# Shaping a minibinder against ribosomal protein uS15

An exposed leucine, set among arginines on one helix, is the most distinctive residue of this site on small ribosomal subunit protein uS15. The protein normally binds ribosomal RNA. Here it was the target for a helical minibinder of 78 residues.

Target sequence: MSITAERKAEVIKTSATKAGDTGSPEVQVAILSERITNLTAHFKTHTKDNHSRRGLLKLVSTRRSLLDYIKKKDEARYKALLEKHNIRR

Starting binder: DKSVDDVMYDVLDMMDEVEDAKNSEDPAVIEKAERLESLLIKLYEMLAAEEFDEDFVNLAEDIYAAGEELIEKVRAAQ

Modelled complex:
């Protein structure tokens, strides 16, 4: 895991739908997206770190499941999250 | 035919096969393992962006073909 507590707090703050929001789907997608971005950047400079590649795929799978859930509940929120995090689906 | 999730599971299996194959004493096995590894690295970038367009399909096909080539070289080395 390559996200600092300070960066995580910043991601939560900018993703929150209201003050104190630490667990909404928007926050969860944002945290997952940050972790995925960090691991992807990590692989560009550490191309032989195979154990972390398994972690990347697990994070992607988790984000996919969450986005599918959000799509069923509120398509407008789903589309906004795709655009915000550059998810091409 | 295969879903994105099925490809992701197959990629995990191929990562294990590549790691094992890179310990081979046979240069042909190592060459095919390194070819497969380079393609898997490209696929990780597409998976992170969830880019599931024609380029993803073409890369997945190349990956499956490279995996078959690796299996052939492993069997030939036995």
């Amino acid at each position: 895991m390559s996200i600092t507590a300070e960066r995580k707090a910043e991601v939560i703050k900018t993703s929150a739908t209201k003050a104190g929001d630490t667990g909404s789907p928007e926050v969860q997608v944002a945290i997952l997206s940050e972790r995925i971005t960090n691991l992807t950047a990590h692989f560009k400079t550490h191309t032989k770190d195979n154990h972390s590649r398994r972690g990347l795929l697990k994070l992607v799978s988790t984000r996919r499941s969450l986005l599918d859930y959000i799509k069923k509940k509120d398509e407008a929120r789903y589309k906004a999250l795709l655009e915000k995090h550059n998810i091409r689906r | 035919d295969k879903s994105v999730d099925d490809v992701m599971y197959d990629v995990l299996d191929m990562m294990d096969e590549v790691e094992d194959a890179k310990n081979s004493e046979d240069p042909a096995v190592i060459e095919k393992a390194e070819r497969l590894e380079s393609l898997l690295i490209k696929l990780y970038e597409m998976l992170a962006a969830e880019e599931f367009d024609e380029d993803f399909v073409n890369l997945a096909e190349d990956i499956y073909a490279a995996g078959e080539e690796l299996i052939e070289k492993v069997r030939a080395a036995q």

Every structure and every verdict on binding below came from computation, and none from experiment. In each round a script mutated the current lead, the best design up to that point.

## Round 1: E51A

The starting binder could not be placed reliably on the target, so its loop residue E51 had no assignable partners when it became alanine. Predicted affinity hardly moved. The variant also lacked a convincing pose, and the starting design was retained.

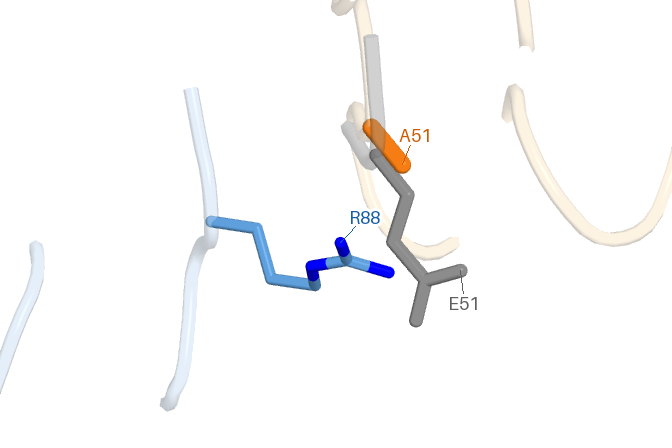
E51A near target R88, with the old side chain in gray, the new one in orange and the target in blue. Dashes in these pictures mark polar contacts in a single prediction; the description keeps to bonds found in a majority of the models.

## Round 2: E19Q+E51D

E19Q neutralized an acid on the binder's first helix, and E51D shortened the one in the loop. Neither had known contacts. The pair performed about as well in silico as the start and was set aside. With the pose still uncertain, there was no interface to interpret.

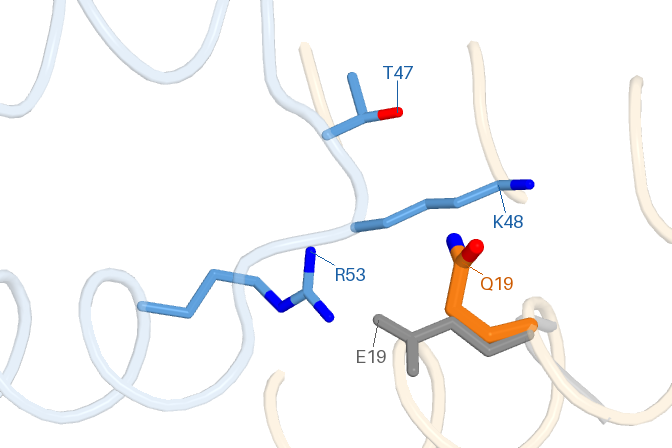
E19Q with target T47, K48 and R53, the old binder superposed on the new pose.

## Round 3: I41N+Y44L

On the binder's second helix, still without defined partners, I41 became a polar asparagine and Y44 a smaller leucine. The modelled interface improved, and this design became the current lead.

A credible pose now emerged. Binder N41 lay against target F43 and hydrogen-bonded to target R53, while binder L44 rested on target R53 and L57, the exposed leucine. An amide for the arginine's tip and a hydrocarbon for the neighboring apolar surface made a plausible match, though this round could not apportion the credit.

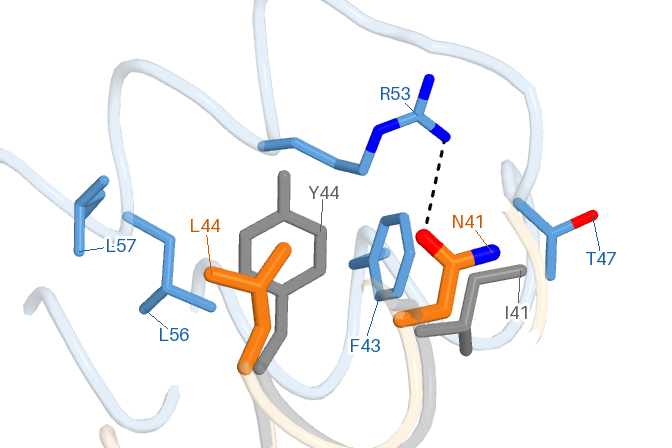
I41N+Y44L with target F43, T47, R53, L56 and L57.

## Round 4: K22D

K22, on the binder's first helix, held its positive charge close to target K48. Swapping it for aspartate was predicted to boost binding, and the mutation was kept.

D22 only grazed that lysine, so the benefit probably came more from relieving repulsion than from a new attraction. Elsewhere, binder F52 settled against target R64.

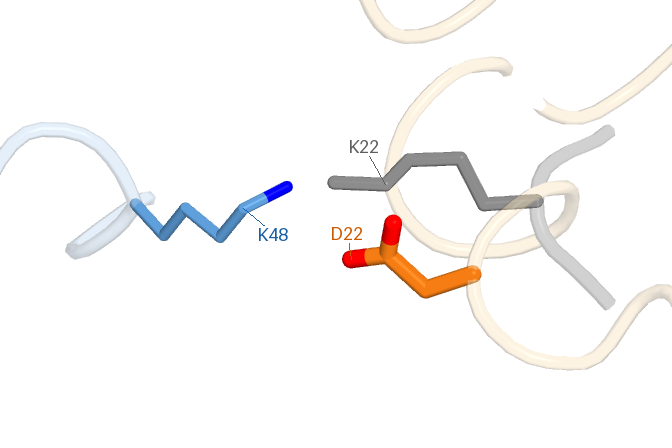
K22D beside target K48.

## Round 5: E50N

Binder loop residue E50, changed here to asparagine, had formed salt bridges with target R63, R64 and R89. It also leaned on target I87 and shared a backbone hydrogen bond with R89. Predicted affinity fell, so the glutamate stayed.

The asparagine still touched I87 and found the backbone of target R88, but the salt bridges were gone, as was the backbone bond from binder A49 to R88. A shorter, neutral side chain apparently could not satisfy this cluster of arginines.

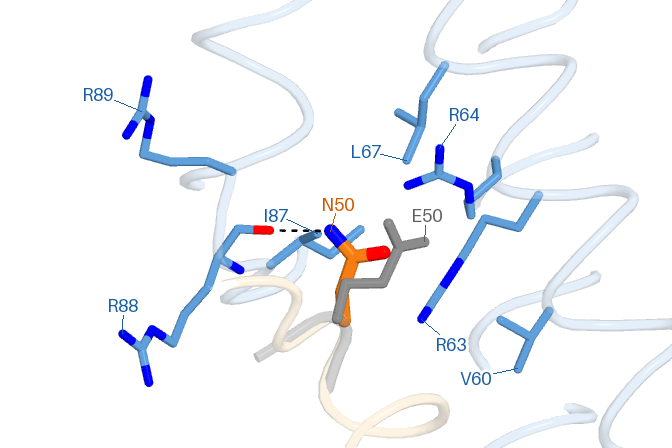
E50N among target V60, R63, R64, L67, I87, R88 and R89.

## Round 6: L12A

L12A trimmed a leucine on the binder's first helix that had lain across target R54 and L57. The variant underperformed in silico and was dropped.

Alanine scarcely reached either residue, and binder L44 also lost touch with target L57. The leucine's bulk was probably needed to cover this apolar patch.

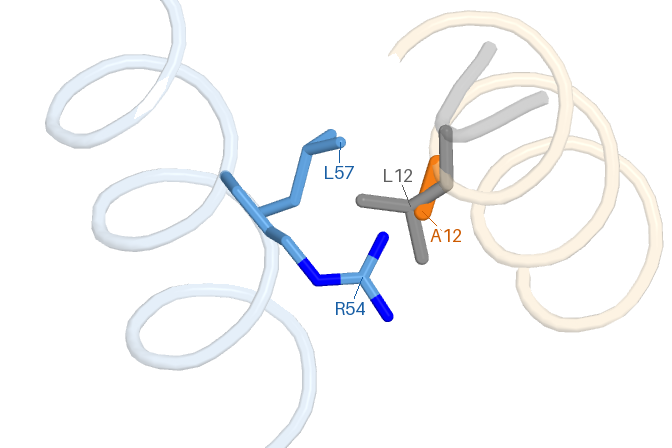
L12A opposite target R54 and L57.

## Round 7: N41I

Binder N41, hydrogen-bonded to target R53, was returned to its original isoleucine. The modelled interface deteriorated, and the current lead kept N41.

Isoleucine, whose side chain cannot hydrogen-bond, made only glancing contact with target T47 and R53. Because binder L44 remained in place, this reversal suggested that the asparagine had a value of its own within the earlier pair.

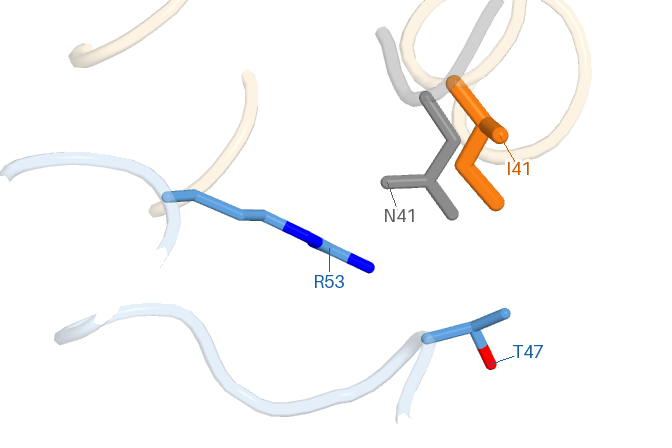
N41I with target T47 and R53.

## Round 8: M15L

On the binder's first helix, M15 touched target N50, R53 and L57, and its backbone hydrogen-bonded to N50. With leucine in its place, predicted affinity rose, and L15 was carried forward.

The leucine preserved the N50 and R53 contacts but not the one with L57. Binder D22 gained a salt bridge to target K48, while binder F52 left target R64. These exchanges do not clearly explain the gain, although a less flexible side chain may cost less to order.

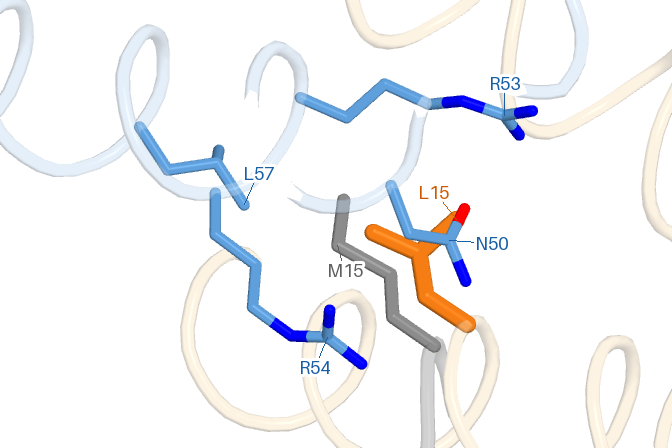
M15L with target N50, R53, R54 and L57.

## Round 9: E37L

E37L put leucine where a glutamate on the binder's second helix had formed salt bridges with target K48 and R53. The mutation was predicted to diminish binding sharply and was rejected.

The binder no longer had a dependable pose at all. Leucine offers nothing to offset two positive charges, so the glutamate had probably anchored this end of the interface.

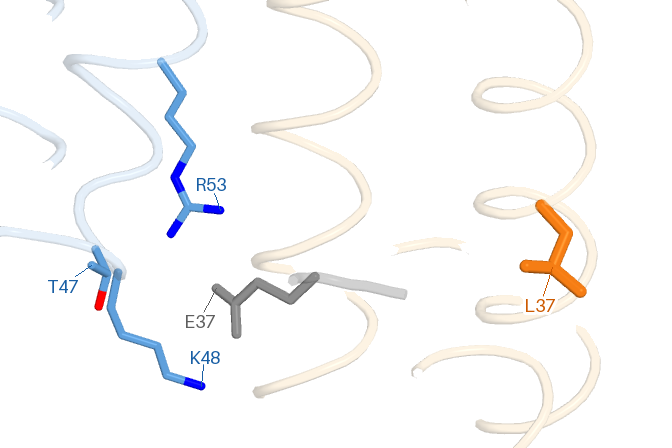
E37L with target T47, K48 and R53, the variant superposed on the earlier design's pose.

## Round 10: A49I

At the end of the binder's second helix, A49 met target R88 only through a hydrogen bond between backbones. Its isoleucine variant outperformed the current lead in silico and replaced it.

I49 kept that bond and added packing against R88, plausibly using the arginine's long aliphatic stem. More distant shifts may also have counted: binder L15 reached target R54, binder N41 bonded to the backbone of target T47, and binder E34 took over from D22 in a salt bridge with target K48.

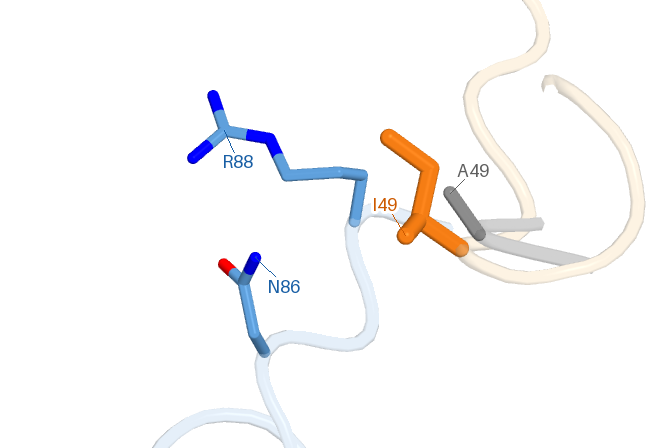
A49I beside target N86 and R88.

## Round 11: V11Y

V11, a small first-helix residue of the binder touching target L57, was enlarged to tyrosine. Predicted affinity fell, and valine was retained.

The ring reached the same leucine and found no further partner. Binder E19 gained a hydrogen bond to target N50, but binder E34, N41 and F52 lost their links to target K48, T47 and R64, respectively. The extra bulk may have nudged the binder out of register.

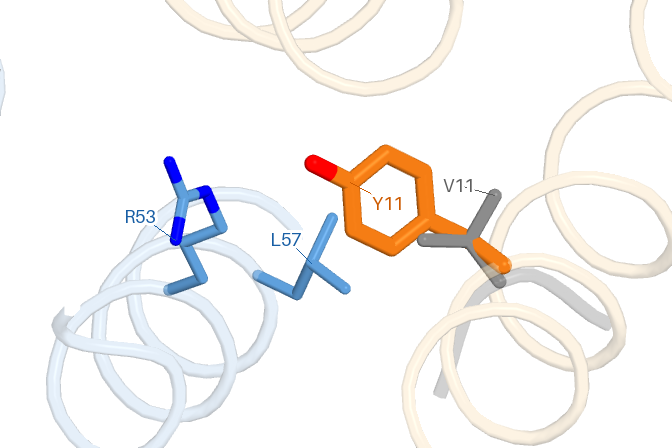
V11Y with target R53 and L57.

## Round 12: E37P+L44Y

Proline replaced binder E37, then salt-bridged to target R53, and tyrosine replaced binder L44, which nestled among target F43, R53, L56 and L57. The modelled interface deteriorated severely, and neither mutation was kept.

P37 touched only target T47. Y44 held on to F43 and L56 and hydrogen-bonded to R53 but left L57, and the binder's first helix shed contacts too. The lost charge, a proline within a helix and the larger ring could each have contributed.

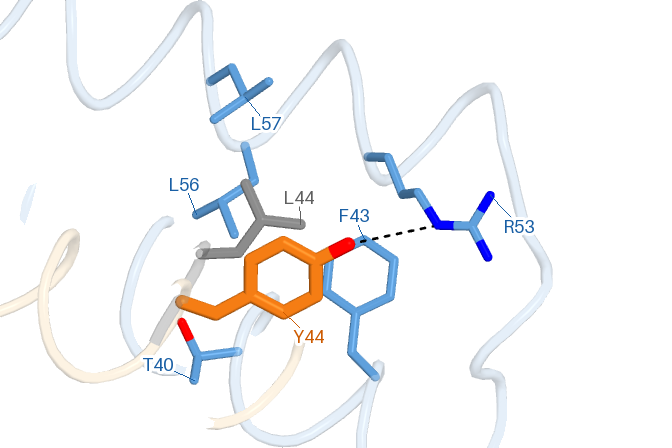
L44Y with target T40, F43, R53, L56 and L57.

## Round 13: E34D+F52Y

E34D shortened a second-helix acid paired with target K48, while F52Y added a hydroxyl to the binder loop's ring resting on target R64. Together they were predicted to boost binding, and both entered the current lead.

D34 maintained the salt bridge, and Y52 kept its packing while gaining a hydrogen bond to R64. That bond is the most visible explanation, but neither mutation was tested alone. Binder D5 also came near the like charge of target D68.

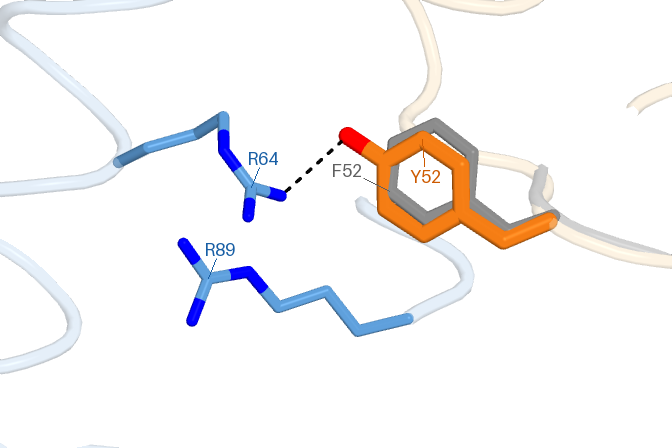
F52Y with target R64 and R89.

## Round 14: M8K+L47F

Binder M8, stretched from the first helix across target L57, V60, S61 and R64, became lysine. Binder L47, touching V60 from the second helix, became phenylalanine. This pair underperformed in silico and was discarded.

K8 kept L57 and hydrogen-bonded to S61 but gave up V60 and R64, while F47 moved from V60 to L57. A positive charge probably suited this apolar, arginine-flanked surface poorly, though the ring may share the blame.

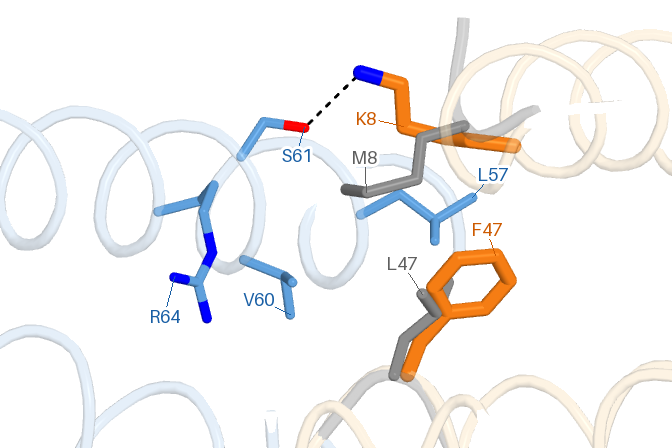
M8K+L47F with target L57, V60, S61 and R64.

## Round 15: E51A

E51A came up again, now with the binder's loop glutamate lying against target R88. Predicted affinity was essentially unchanged, and E51 stayed.

Alanine touched R88 as well, which suggested that this contact did not need the carboxylate.

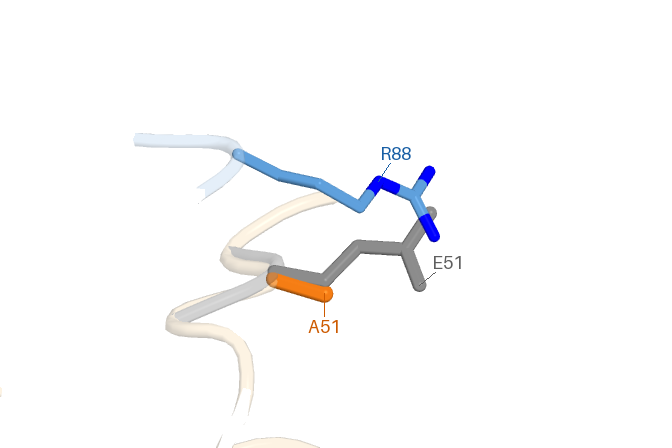
E51A next to target R88.

## Round 16: E54Q

E54, on the binder's third helix, had no persistent contact with the target when it was changed to glutamine. The variant ran about level with the current lead in silico and was not adopted. Glutamine found no partner either, as expected for a position away from the interface.

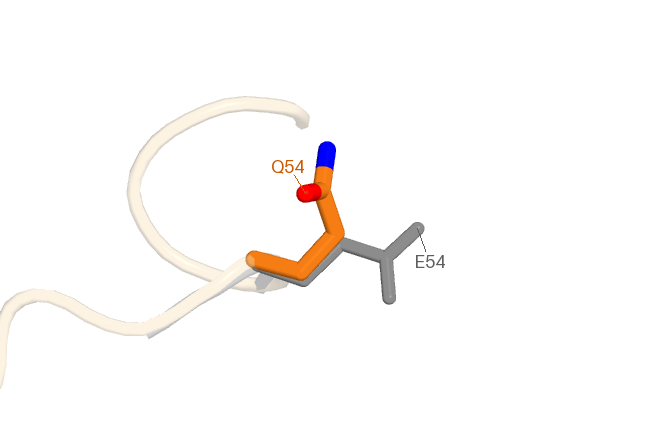
E54Q, with no target residue near enough to be drawn.

## Round 17: Y9A

Y9A removed a ring from the binder's first helix that had made no lasting contact with the target. The modelled interface neither improved nor deteriorated appreciably, so Y9 remained.

Alanine was equally uninvolved. The salt bridge from binder D22 to target K48 reappeared, without evident benefit.

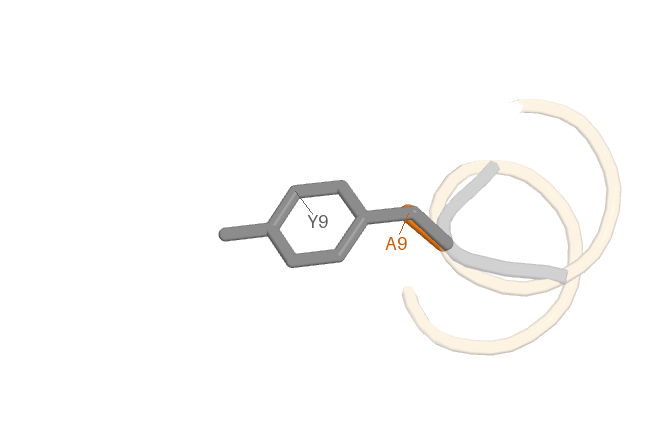
Y9A, with no target residue within drawing range.

## Round 18: M8K+E19Q

Lysine again replaced binder M8, which covered target L57, V60, S61 and R64, and glutamine replaced binder E19, now salt-bridged to target R54. Predicted affinity fell steeply, leaving the current lead in place.

K8 once more touched only L57 and S61, and Q19 traded the salt bridge for a hydrogen bond to target N50. Binder V4 and D5 both lost hold of target R64. Two setbacks involving M8K cast suspicion on the lysine, but it was never isolated, and the missing acid may have deepened this one.

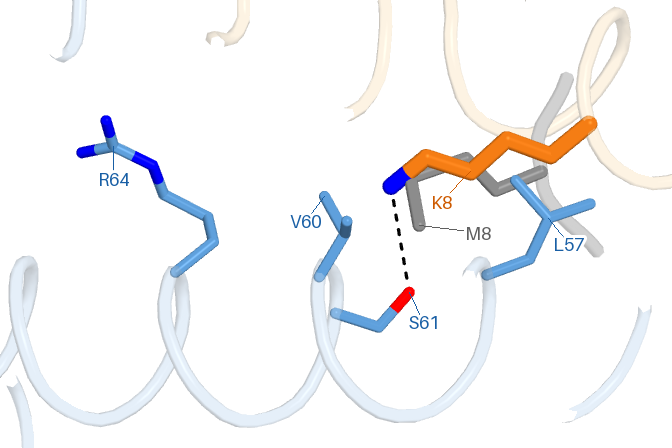
M8K with target L57, V60, S61 and R64.

## The resulting design

The best design came from round 13 and carried M15L+K22D+E34D+I41N+Y44L+A49I+F52Y. It far outperformed the start in silico, with a confidently predicted interface.

Final binder: DKSVDDVMYDVLDMLDEVEDADNSEDPAVIEKADRLESLLNKLLEMLAIEEYDEDFVNLAEDIYAAGEELIEKVRAAQ

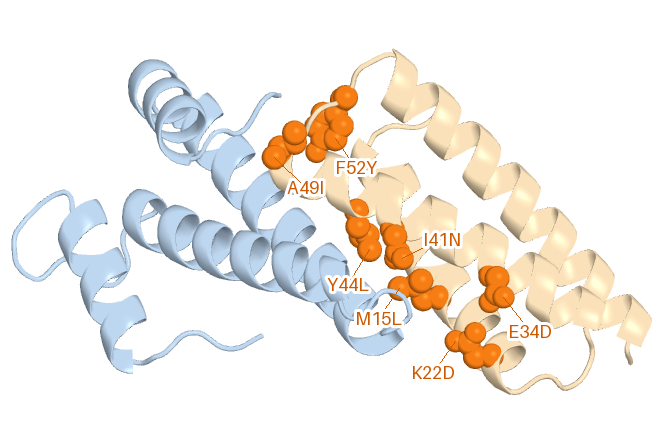
The whole final complex, with the target in pale blue, the binder in pale orange and side chains that differ from the start as orange spheres.

## What uS15 wants from a binder

The predictions favored an apolar center over target L57 and its neighbors F43, L56 and V60. The binder supplied it with M8, V11, L12, L44 and L47, with L15 alongside. Aliphatic side chains of moderate size seemed to fit best.

Around that center, the models favored acids facing the target's basic residues, most clearly binder E37 against target K48 and R53, and binder E50 against target R63, R64 and R89. Further salt bridges completed the rim, joining binder D5 to target R64, binder D16 and E19 to target R54, and binder D34 to target K48. The preferred design also had a hydrogen-bonding asparagine at 41, an isoleucine at 49 against target R88, and a tyrosine at 52 against target R64.

On the binder, the predictions argued against removing the acid at 37 or 50, shrinking L12, putting a large ring at 11, or placing lysine at 22 and probably at 8. Binder positions 9, 51 and 54 appeared indifferent to the mutations tried.